Scientist: What kind of surface does the binder cover? The target is a 2'-5' RNA ligase superfamily protein from Mollyvirus, possibly a single domain of it, and the design is a 63-residue minibinder.

Target sequence: MLDLMMFNYSSHIWTDTWAELINQDDLHPEEGIESDPHTTILYGVHEEVHGDDVLRAMPDTVKGMEIIVSTLSYFDNPNFDVLKFEIDDDKLKELHELVKSSFPHTLSFPDYKPHITVAYLKKGRAQKYIDMWADGYPPLTFYPTGLTYSNSDKSKTTTTW

Starting binder sequence: QSPKLFPEIFRLLAELQAEEHKLFQMLEENSEKFTEEEKEEIREEFYKKAREEFREFVKRYRQ

Modelled complex:
Amino acid sequence: MLDLMMFNYSSHIWTDTWAELINQDDLHPEEGIESDPHTTILYGVHEEVHGDDVLRAMPDTVKGMEIIVSTLSYFDNPNFDVLKFEIDDDKLKELHELVKSSFPHTLSFPDYKPHITVAYLKKGRAQKYIDMWADGYPPLTFYPTGLTYSNSDKSKTTTTW
Amino acid sequence: QSPKLFPEIFRLLAELQAEEHKLFQMLEENSEKFTEEEKEEIREEFYKKAREEFREFVKRYRQ
């Protein structure tokens, strides 16, 4: 089991928005709209690492970061579609590399592909939302509200700003 | 099916998140002036107003 560092976003504005925009029949009945919007910075920090050390290593500039998204996509899996925004942000990649280079870790994937999960949909339901977005919607800016370090036992330390 | 609401709703979301960001910056810059309880109350009042504004906007579209 491995530890996780992530950005958090406001859940109220996020959740209320998607509850009004997504057809209720498209939602996966058990998973639904993501109730805790976040972006993983690094999954894979080894369990012996203390979360306070990782949080302390984060630069003060994280408090002013802007996360710009312009592409909606999905992950296909056996049980549901995972609707998500893709992030292409150099400062976020630098932060990922900072944690990766500073702490012992094991990566599950060779490439870092940051995202913000919107909702879990019934299989086959994500594409229509992706098509609607692809009609030229402008980029959106999200502002992290804090950082969370999640230990492998699910205990968490959160810094909110 | 018309997605006209989609772009305007995202603009509103972006505006509300920008306002949230400015509020969080103010609380951080003045951190010593507020207890954690006071900060939470200020944030909760912001979210209450933001949700109300958002719901009224969507309700008008669905009329």
């Amino acid at each position: 089991m491995l530890d996780l560092m992530m950005f958090n976003y406001s859940s109220h504005i996020w959740t209320d928005t998607w509850a009004e925009l997504i057809n209720q029949d498209d939602l996966h009945p058990e998973e639904g709209i993501e109730s805790d919007p976040h972006t993983t910075i690094l999954y894979g920090v080894h369990e012996e690492v203390h979360g306070d050390d990782v949080l302390r290593a984060m630069p003060d500039t994280v408090k002013g970061m802007e996360i710009i998204v312009s592409t909606l996509s999905y992950f296909d899996n056996p049980n549901f579609d995972v609707l998500k925004f893709e992030i292409d942000d150099d400062k976020l990649k630098e932060l990922h590399e900072l944690v990766k280079s500073s702490f012992p870790h094991t990566l599950s994937f060779p490439d870092y592909k940051p995202h913000i999960t919107v909702a879990y949909l019934k299989k086959g339901r994500a594409q229509k939302y992706i098509d609607m977005w692809a009609d030229g919607y402008p980029p959106l800016t999200f502002y992290p509200t804090g950082l969370t370090y999640s230990n492998s036992d699910k205990s968490k330390t959160t810094t909110t700003w | 099916q018309s997605p006209k609401l989609f772009p305007e709703i995202f603009r509103l979301l972006a505006e509300l998140q920008a306002e949230e960001h400015k509020l969080f910056q103010m609380l951080e810059e003045n951190s010593e002036k507020f207890t954690e309880e006071e900060k939470e109350e200020i944030r909760e009042e912001f979210y209450k107003k933001a949700r109300e504004e958002f719901r009224e906007f969507v309700k008008r579209y669905r009329q």

Colleague: It covers a face made of a helix near the target's N-terminus, a later helix, and the neighboring strands and loops. The binder itself has two helices. All the structures and binding effects here come from a prediction model, and none from a laboratory measurement.

Scientist: With the starting design as the incumbent, what does A14L do in the binder's first helix?

Colleague: The calculation shows no real preference. Leucine offers more hydrophobic surface than alanine, but neither design settles into a reliable position on the target, so there are no contacts to compare. Ala14 stays.

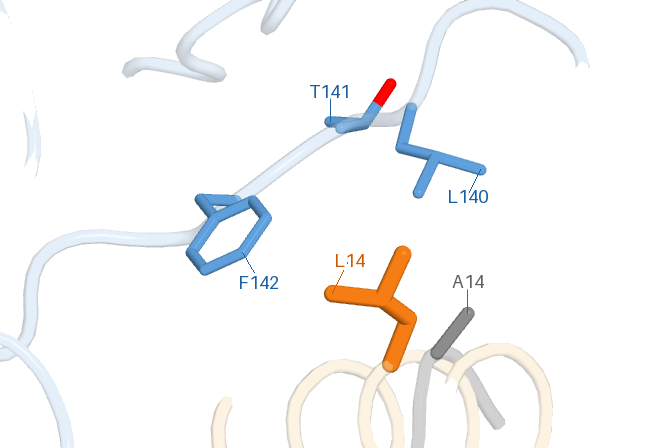
The A14L swap near target Leu140, Thr141 and Phe142, with the old side chain in gray, the new one in orange and target residues in blue. Only one of the repeated predictions is pictured each time, with dashes for its possible hydrogen bonds; the text counts only contacts that most of the models share.

Scientist: What about F24Y in the first helix together with A50E in the second?

Colleague: Predicted binding is about the same. The incumbent's placement is uncertain, whereas in this mutant Tyr24 lies against target Thr145 and Trp161, and Glu50 grazes target His12 and Ile13. Those contacts bring no clear benefit, and neither swap is kept.

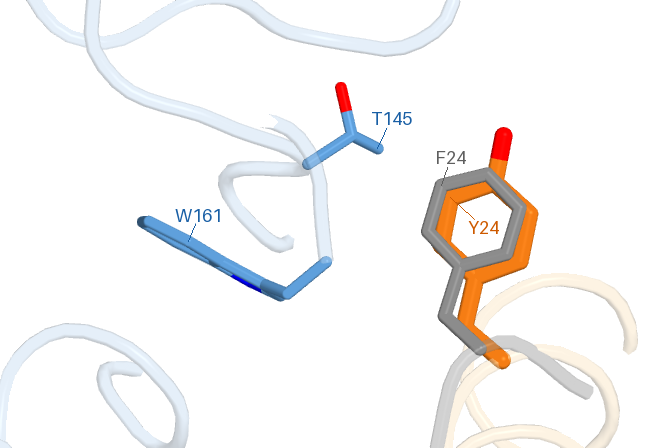
The F24Y swap with target Thr145 and Trp161.

Scientist: And Q17M, midway along the first helix?

Colleague: That swap is predicted to boost binding. Gln17 has no dependable placement, but Met17 nestles among target Ile13, Trp14, Leu140 and Phe142. A flexible, nonpolar side chain probably suits this greasy patch better than an amide that needs hydrogen-bond partners. This mutant becomes the incumbent.

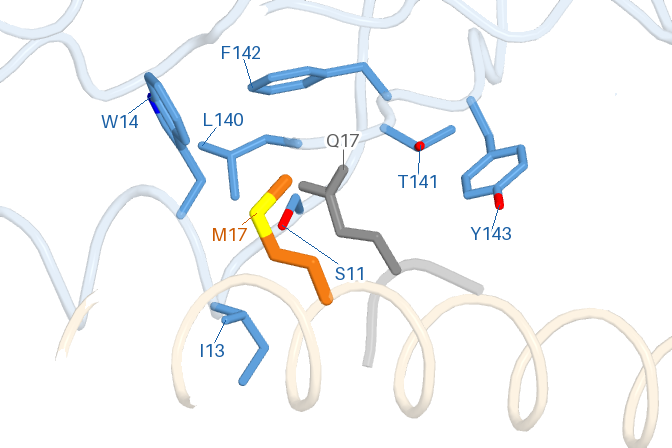
The Q17M swap among target residues including Ile13, Trp14, Leu140 and Phe142.

Scientist: How does L16F fare next door?

Colleague: It is favored by the calculation and is carried forward. Leu16 touches only target Ile13, while Phe16 also reaches His12 in the adjoining loop, plausibly because a flat ring can cover more of that surface. The binder shifts too: its Phe6 gains target Tyr137 and its Ile9 gains Thr17 and Glu20, while its Met17, Glu20 and Phe46 leave target Ile13. The benefit may therefore come partly from the new seating.

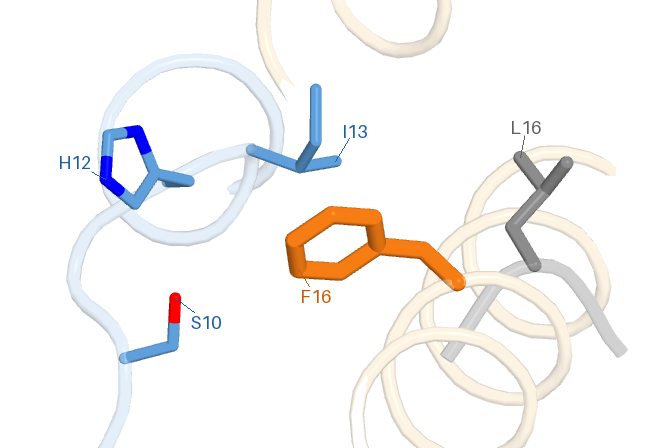
The L16F swap beside target Ser10, His12 and Ile13.

Scientist: What happens with R43L, in the second helix?

Colleague: The calculation disfavors it, so Arg43 stays. The arginine only brushes target Trp161, and the leucine makes no lasting contact. Elsewhere, binder Ile9 loses target Thr17 and Glu20, and binder Phe10 loses Leu21, although Phe6 gains Trp133. An exposed position may simply suit a charged residue better, but the local contacts do not explain the result.

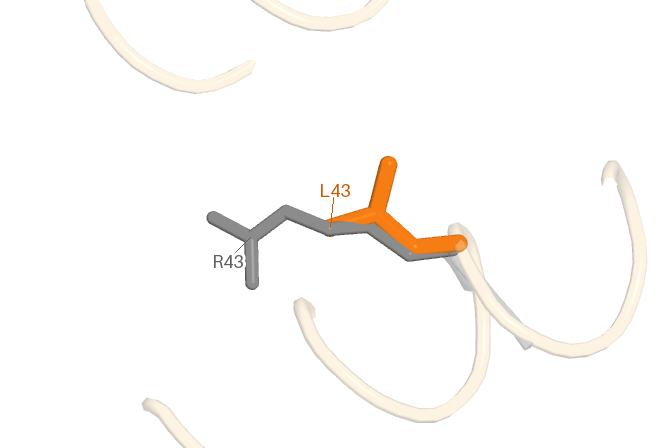
The R43L swap, with the old binder laid onto the new pose and no target residue near enough to draw.

Scientist: And Q1M, at the binder's N-terminal tip?

Colleague: It leaves predicted binding essentially unchanged. Gln1 skims target Glu20, whereas Met1 rests on Leu21, and binder Met17 loses target Leu140. A hydrophobic contact on a loose chain end may be worth little. The incumbent stands.

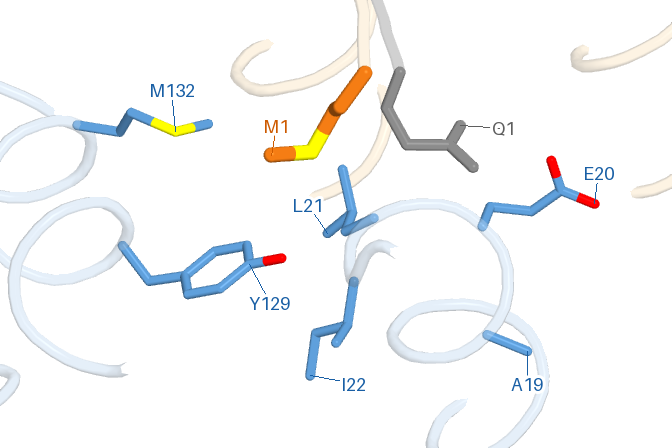
The Q1M swap near target residues including Glu20, Leu21, Tyr129 and Met132.

Scientist: Suppose P7F and A14P are made together in the first helix.

Colleague: The pair is predicted to boost binding greatly, and this mutant takes over as the incumbent. Pro7 touches only target Tyr137, while Phe7 spreads across Met132, Trp133 and Tyr137. Pro14 sits more fully against target Leu140 than Ala14 does. Binder Pro3 also gains target Met132, Phe6 gains Trp133 and Phe10 gains Phe85, though some contacts go, including that of binder Met17 with Leu140. An aromatic ring joining an aromatic cluster is an appealing explanation, but neither swap is tested alone.

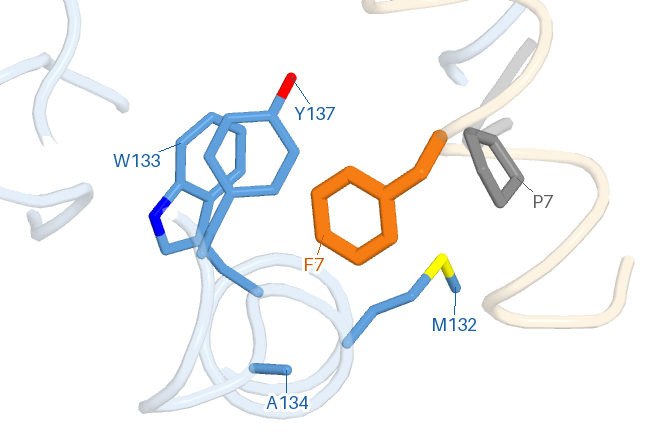
The P7F swap beside target Met132, Trp133, Ala134 and Tyr137.

Scientist: What comes of Q1M combined with F10I?

Colleague: The calculation rates it about level with the incumbent, so neither swap is kept. Met1 trades the hydrogen bond from Gln1 to the backbone of target Leu21 for a nonpolar contact with that residue. In the first helix, Ile10 keeps the contacts of Phe10 with target Trp18, Leu21, Phe85 and Trp133 but gives up Tyr137 and Leu140. Meanwhile binder Lys4 gains a backbone hydrogen bond to Tyr137, and Phe6 moves from Trp133 to Leu72 and Tyr129. Gains and losses may cancel.

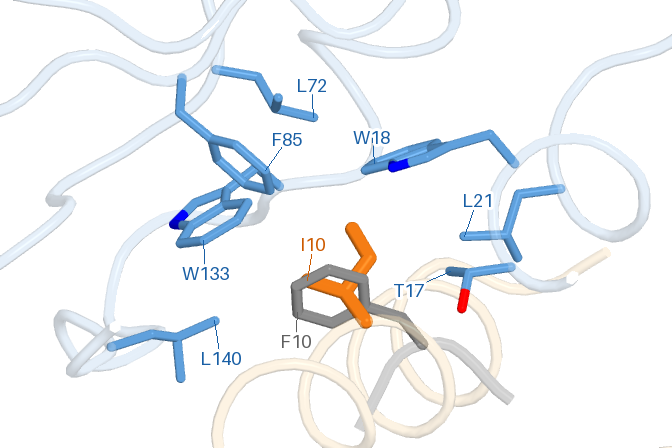
The F10I swap among target residues including Trp18, Leu21, Phe85 and Trp133.

Scientist: And Q1M alone on this incumbent?

Colleague: No appreciable change in binding is predicted, and Gln1 stays. The backbone hydrogen bond to target Leu21 again gives way to a nonpolar contact, and binder Glu28 loses its salt bridge to target Lys63. Since Q1M is neutral here, F10I is probably close to neutral in the previous mutant too.

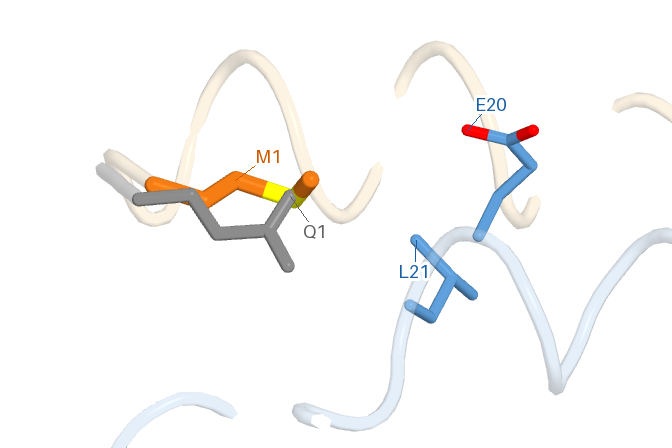
The Q1M swap beside target Glu20 and Leu21.

Scientist: What does F16L do, putting the original leucine back?

Colleague: It is strongly disfavored by the calculation. Phe16 now covers target Ser10, His12 and Ile13, and leucine holds only Ile13. Farther away, binder Pro3, Phe7 and Phe10 lose target Met132, Trp133 and Phe85 respectively, and a new salt bridge from binder Arg51 to target Asp16 does not compensate. In line with the L16F result, the ring seems to help seat the whole helix. Phe16 is retained.

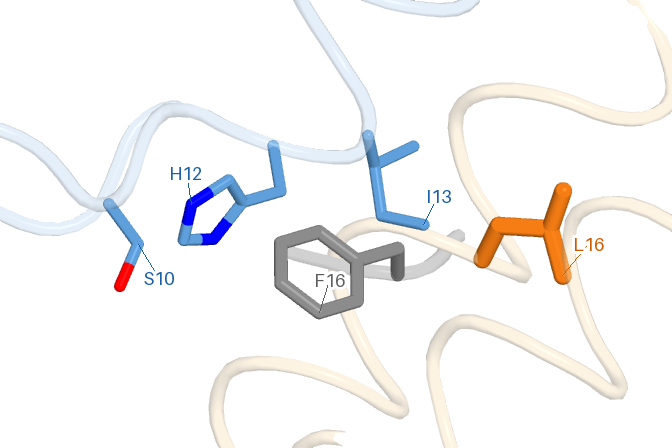
The F16L swap beside target Ser10, His12 and Ile13.

Scientist: How about Y47I, in the second helix?

Colleague: A large drop in binding is predicted, so the incumbent holds. Both side chains touch target His12, yet the binder shifts: Pro3 loses target Met132, and Phe6 and Phe7 lose Trp133, while other contacts form, such as Phe7 with Pro138. A short, branched side chain may prop up the binder differently from tyrosine, though the His12 contact alone cannot account for the drop.

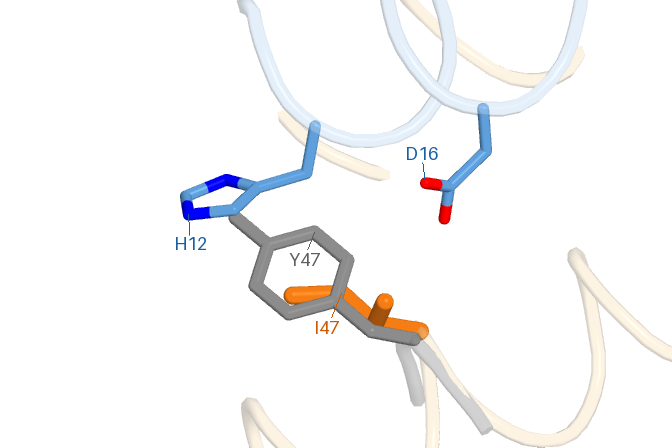
The Y47I swap near target His12 and Asp16, with the old binder laid onto the new pose.

Scientist: And Y47F, along with P3T near the start of the first helix?

Colleague: The calculation disfavors this mutant heavily, and it is set aside. Phe47 keeps target His12 and adds Ile13, but Thr3 has no steady replacement for the contact of Pro3 with target Met132. Binder Phe7, Phe10 and Leu13 also lose target Trp133, Phe85 and Trp18 respectively. The cause could be the missing proline, the missing tyrosine hydroxyl, or both.

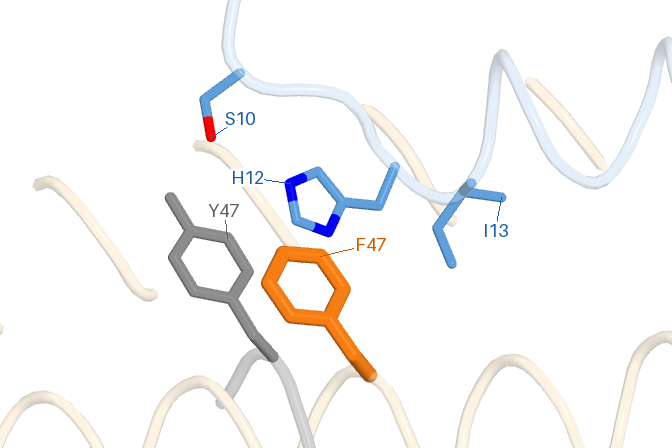
The Y47F swap beside target Ser10, His12 and Ile13.

Scientist: What about F16I with F54Y, a swap in each helix?

Colleague: Together they are predicted to diminish binding sharply. In the incumbent, Phe16 covers target Ser10, His12 and Ile13, while Phe54 lies on Ile13, Asp16 and Thr17. The mutant cannot be placed reliably at all. Losing the ring at 16 fits the F16L result, but the added hydroxyl at 54 could also contribute. Both phenylalanines stay.

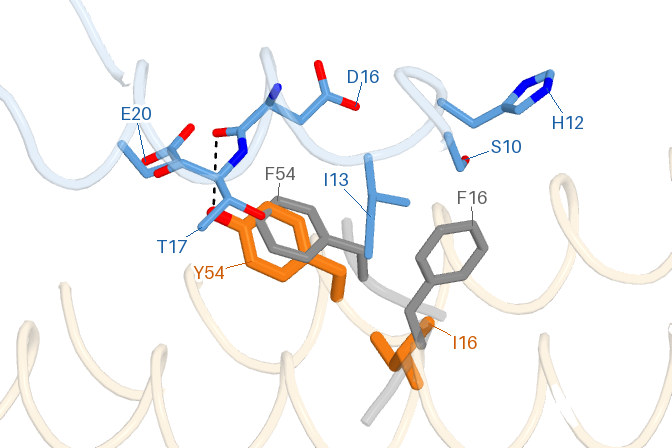
The F54Y and F16I swaps near target Ser10, His12, Ile13, Asp16, Thr17 and Glu20.

Scientist: How do H21N in the first helix and F54N in the second fare together?

Colleague: They are strongly disfavored by the calculation, and neither is kept. His21 sits against target Gly64 and Tyr143, whereas Asn21 only grazes Tyr143 and Trp161. Asn54 loses target Ile13 and hardly reaches Asp16 and Thr17. Binder Ala50 also loses Ile13, and Pro3 and Phe6 lose Met132 and Trp133. Small polar amides probably cannot fill the space these rings occupy, but their separate effects are unknown.

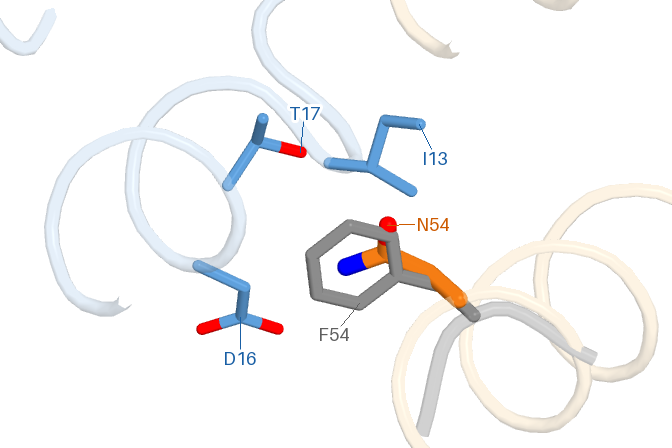
The F54N swap beside target Ile13, Asp16 and Thr17.

Scientist: And E28D, toward the far end of the first helix?

Colleague: Predicted binding hardly moves. The shorter Asp28 keeps the salt bridge that Glu28 makes to target Lys63 and also nestles against that lysine. Either acid appears to serve, and Glu28 remains.

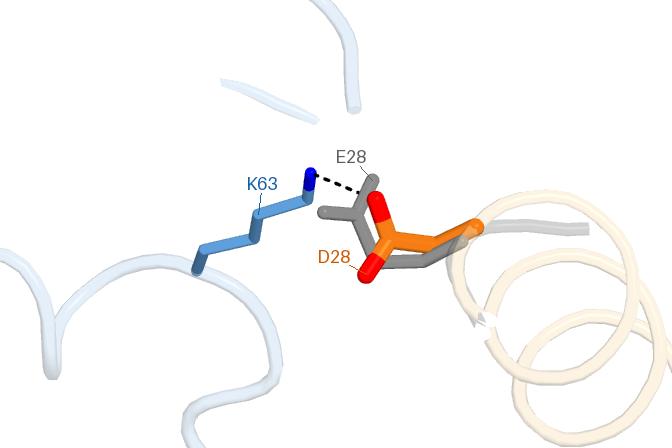
The E28D swap with target Lys63.

Scientist: What if F10I is paired with P14A?

Colleague: This mutant is favored by the calculation and becomes the incumbent. Ile10 keeps target Trp18, Leu21, Phe85, Trp133 and Leu140, giving up only Tyr137. Ala14 keeps the contact of Pro14 with target Leu140 and adds Phe142. Binder Lys4 gains a backbone hydrogen bond to Tyr137, and Phe6 trades Trp133 for Leu72.

F10I looks neutral in its earlier mutant, so P14A may be the helpful swap, perhaps because alanine restores a helical hydrogen bond that proline cannot donate. That would also point to Phe7 as the source of the earlier large gain. Both are inferences, since the swaps come in pairs.

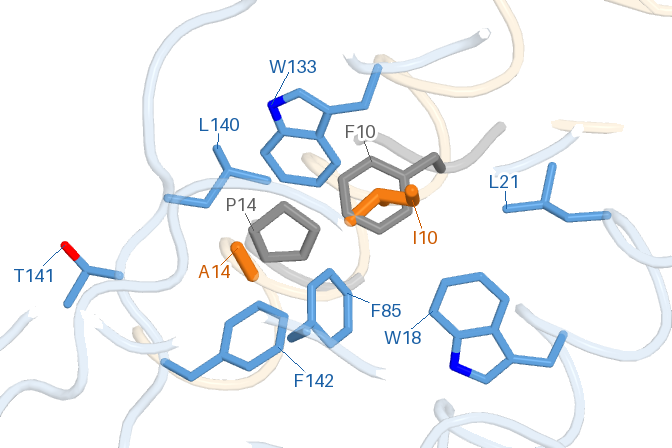
The F10I and P14A swaps among target residues including Trp18, Leu21, Phe85, Trp133, Leu140 and Phe142.

Scientist: What does F54I do by itself?

Colleague: It is predicted to diminish binding, so Phe54 stays. The ring spans target Ile13, Asp16 and Thr17, while isoleucine reaches only Thr17. Binder Gln1 and Ile10 both lose target Leu21, and a new salt bridge from binder Arg55 to target Glu20 does not make up the difference. Being hydrophobic seems insufficient here, and the ring's breadth probably matters.

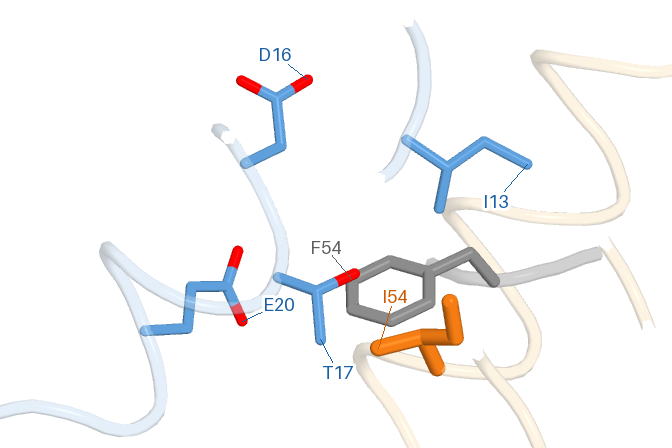
The F54I swap beside target Ile13, Asp16, Thr17 and Glu20.

Scientist: And A18E, in the first helix?

Colleague: The calculation is indifferent to it. Both Ala18 and Glu18 lie against target Tyr143, and the acid finds no salt-bridge partner. The position may be open enough for the charge to stay in water. Ala18 is kept.

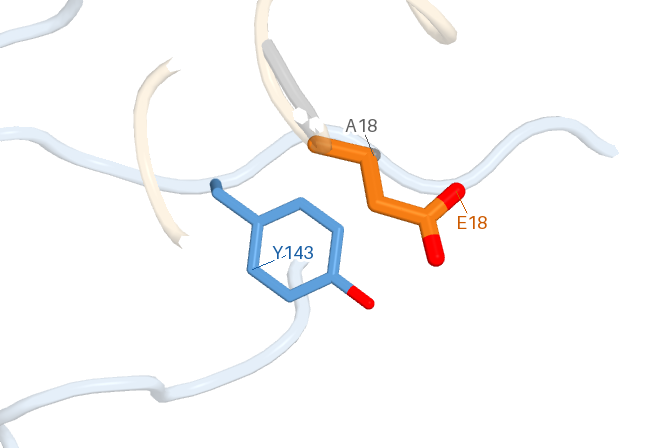
The A18E swap with target Tyr143.

Scientist: Which design comes out best overall?

Colleague: The one carrying P7F, F10I, L16F and Q17M, with position 14 back at its original alanine. It is predicted to bind far better than the starting design, and its interface is modelled with confidence.

Final binder sequence: QSPKLFFEIIRLLAEFMAEEHKLFQMLEENSEKFTEEEKEEIREEFYKKAREEFREFVKRYRQ

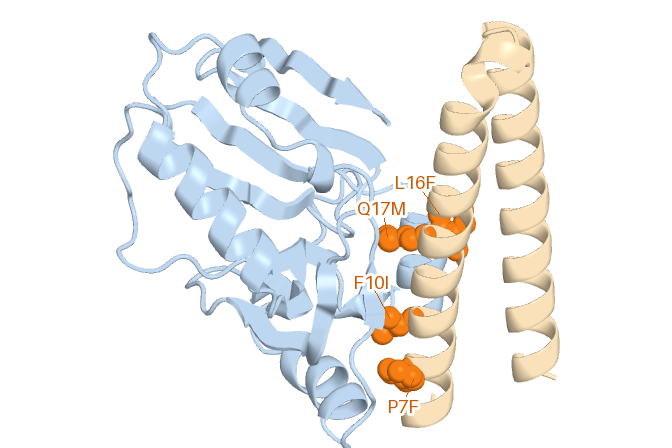
The whole final complex, with the target in pale blue, the binder in pale orange and the side chains that differ from the start as orange spheres.

Scientist: So what does this target want from a binder?

Colleague: The predictions favor a long nonpolar stripe on the binder's first helix. Phe7 lies against target Trp133, Tyr137, Pro138 and Leu140, with Pro3 and Phe6 nearby on Met132. Position 10 takes isoleucine or phenylalanine among target Trp18, Leu21 and Phe85. Alanine suits position 14 beside target Leu140 and Phe142, and methionine is favored over glutamine at 17, against Trp14 and Phe142.

Around target His12 and Ile13, the calculation favors rings: Phe16 from the first helix, and Tyr47 and Phe54 from the second. Polar contacts line the edges, including binder Glu20 with target Ser10, binder Arg62 with target Glu20, and either acid at 28 with target Lys63. Positions 1 and 18 tolerate the swaps tried.

The predictions argue against replacing those rings with aliphatic side chains, and against leucine at 43. Pro3 and His21 are also safer left alone, although the evidence there comes only from paired swaps.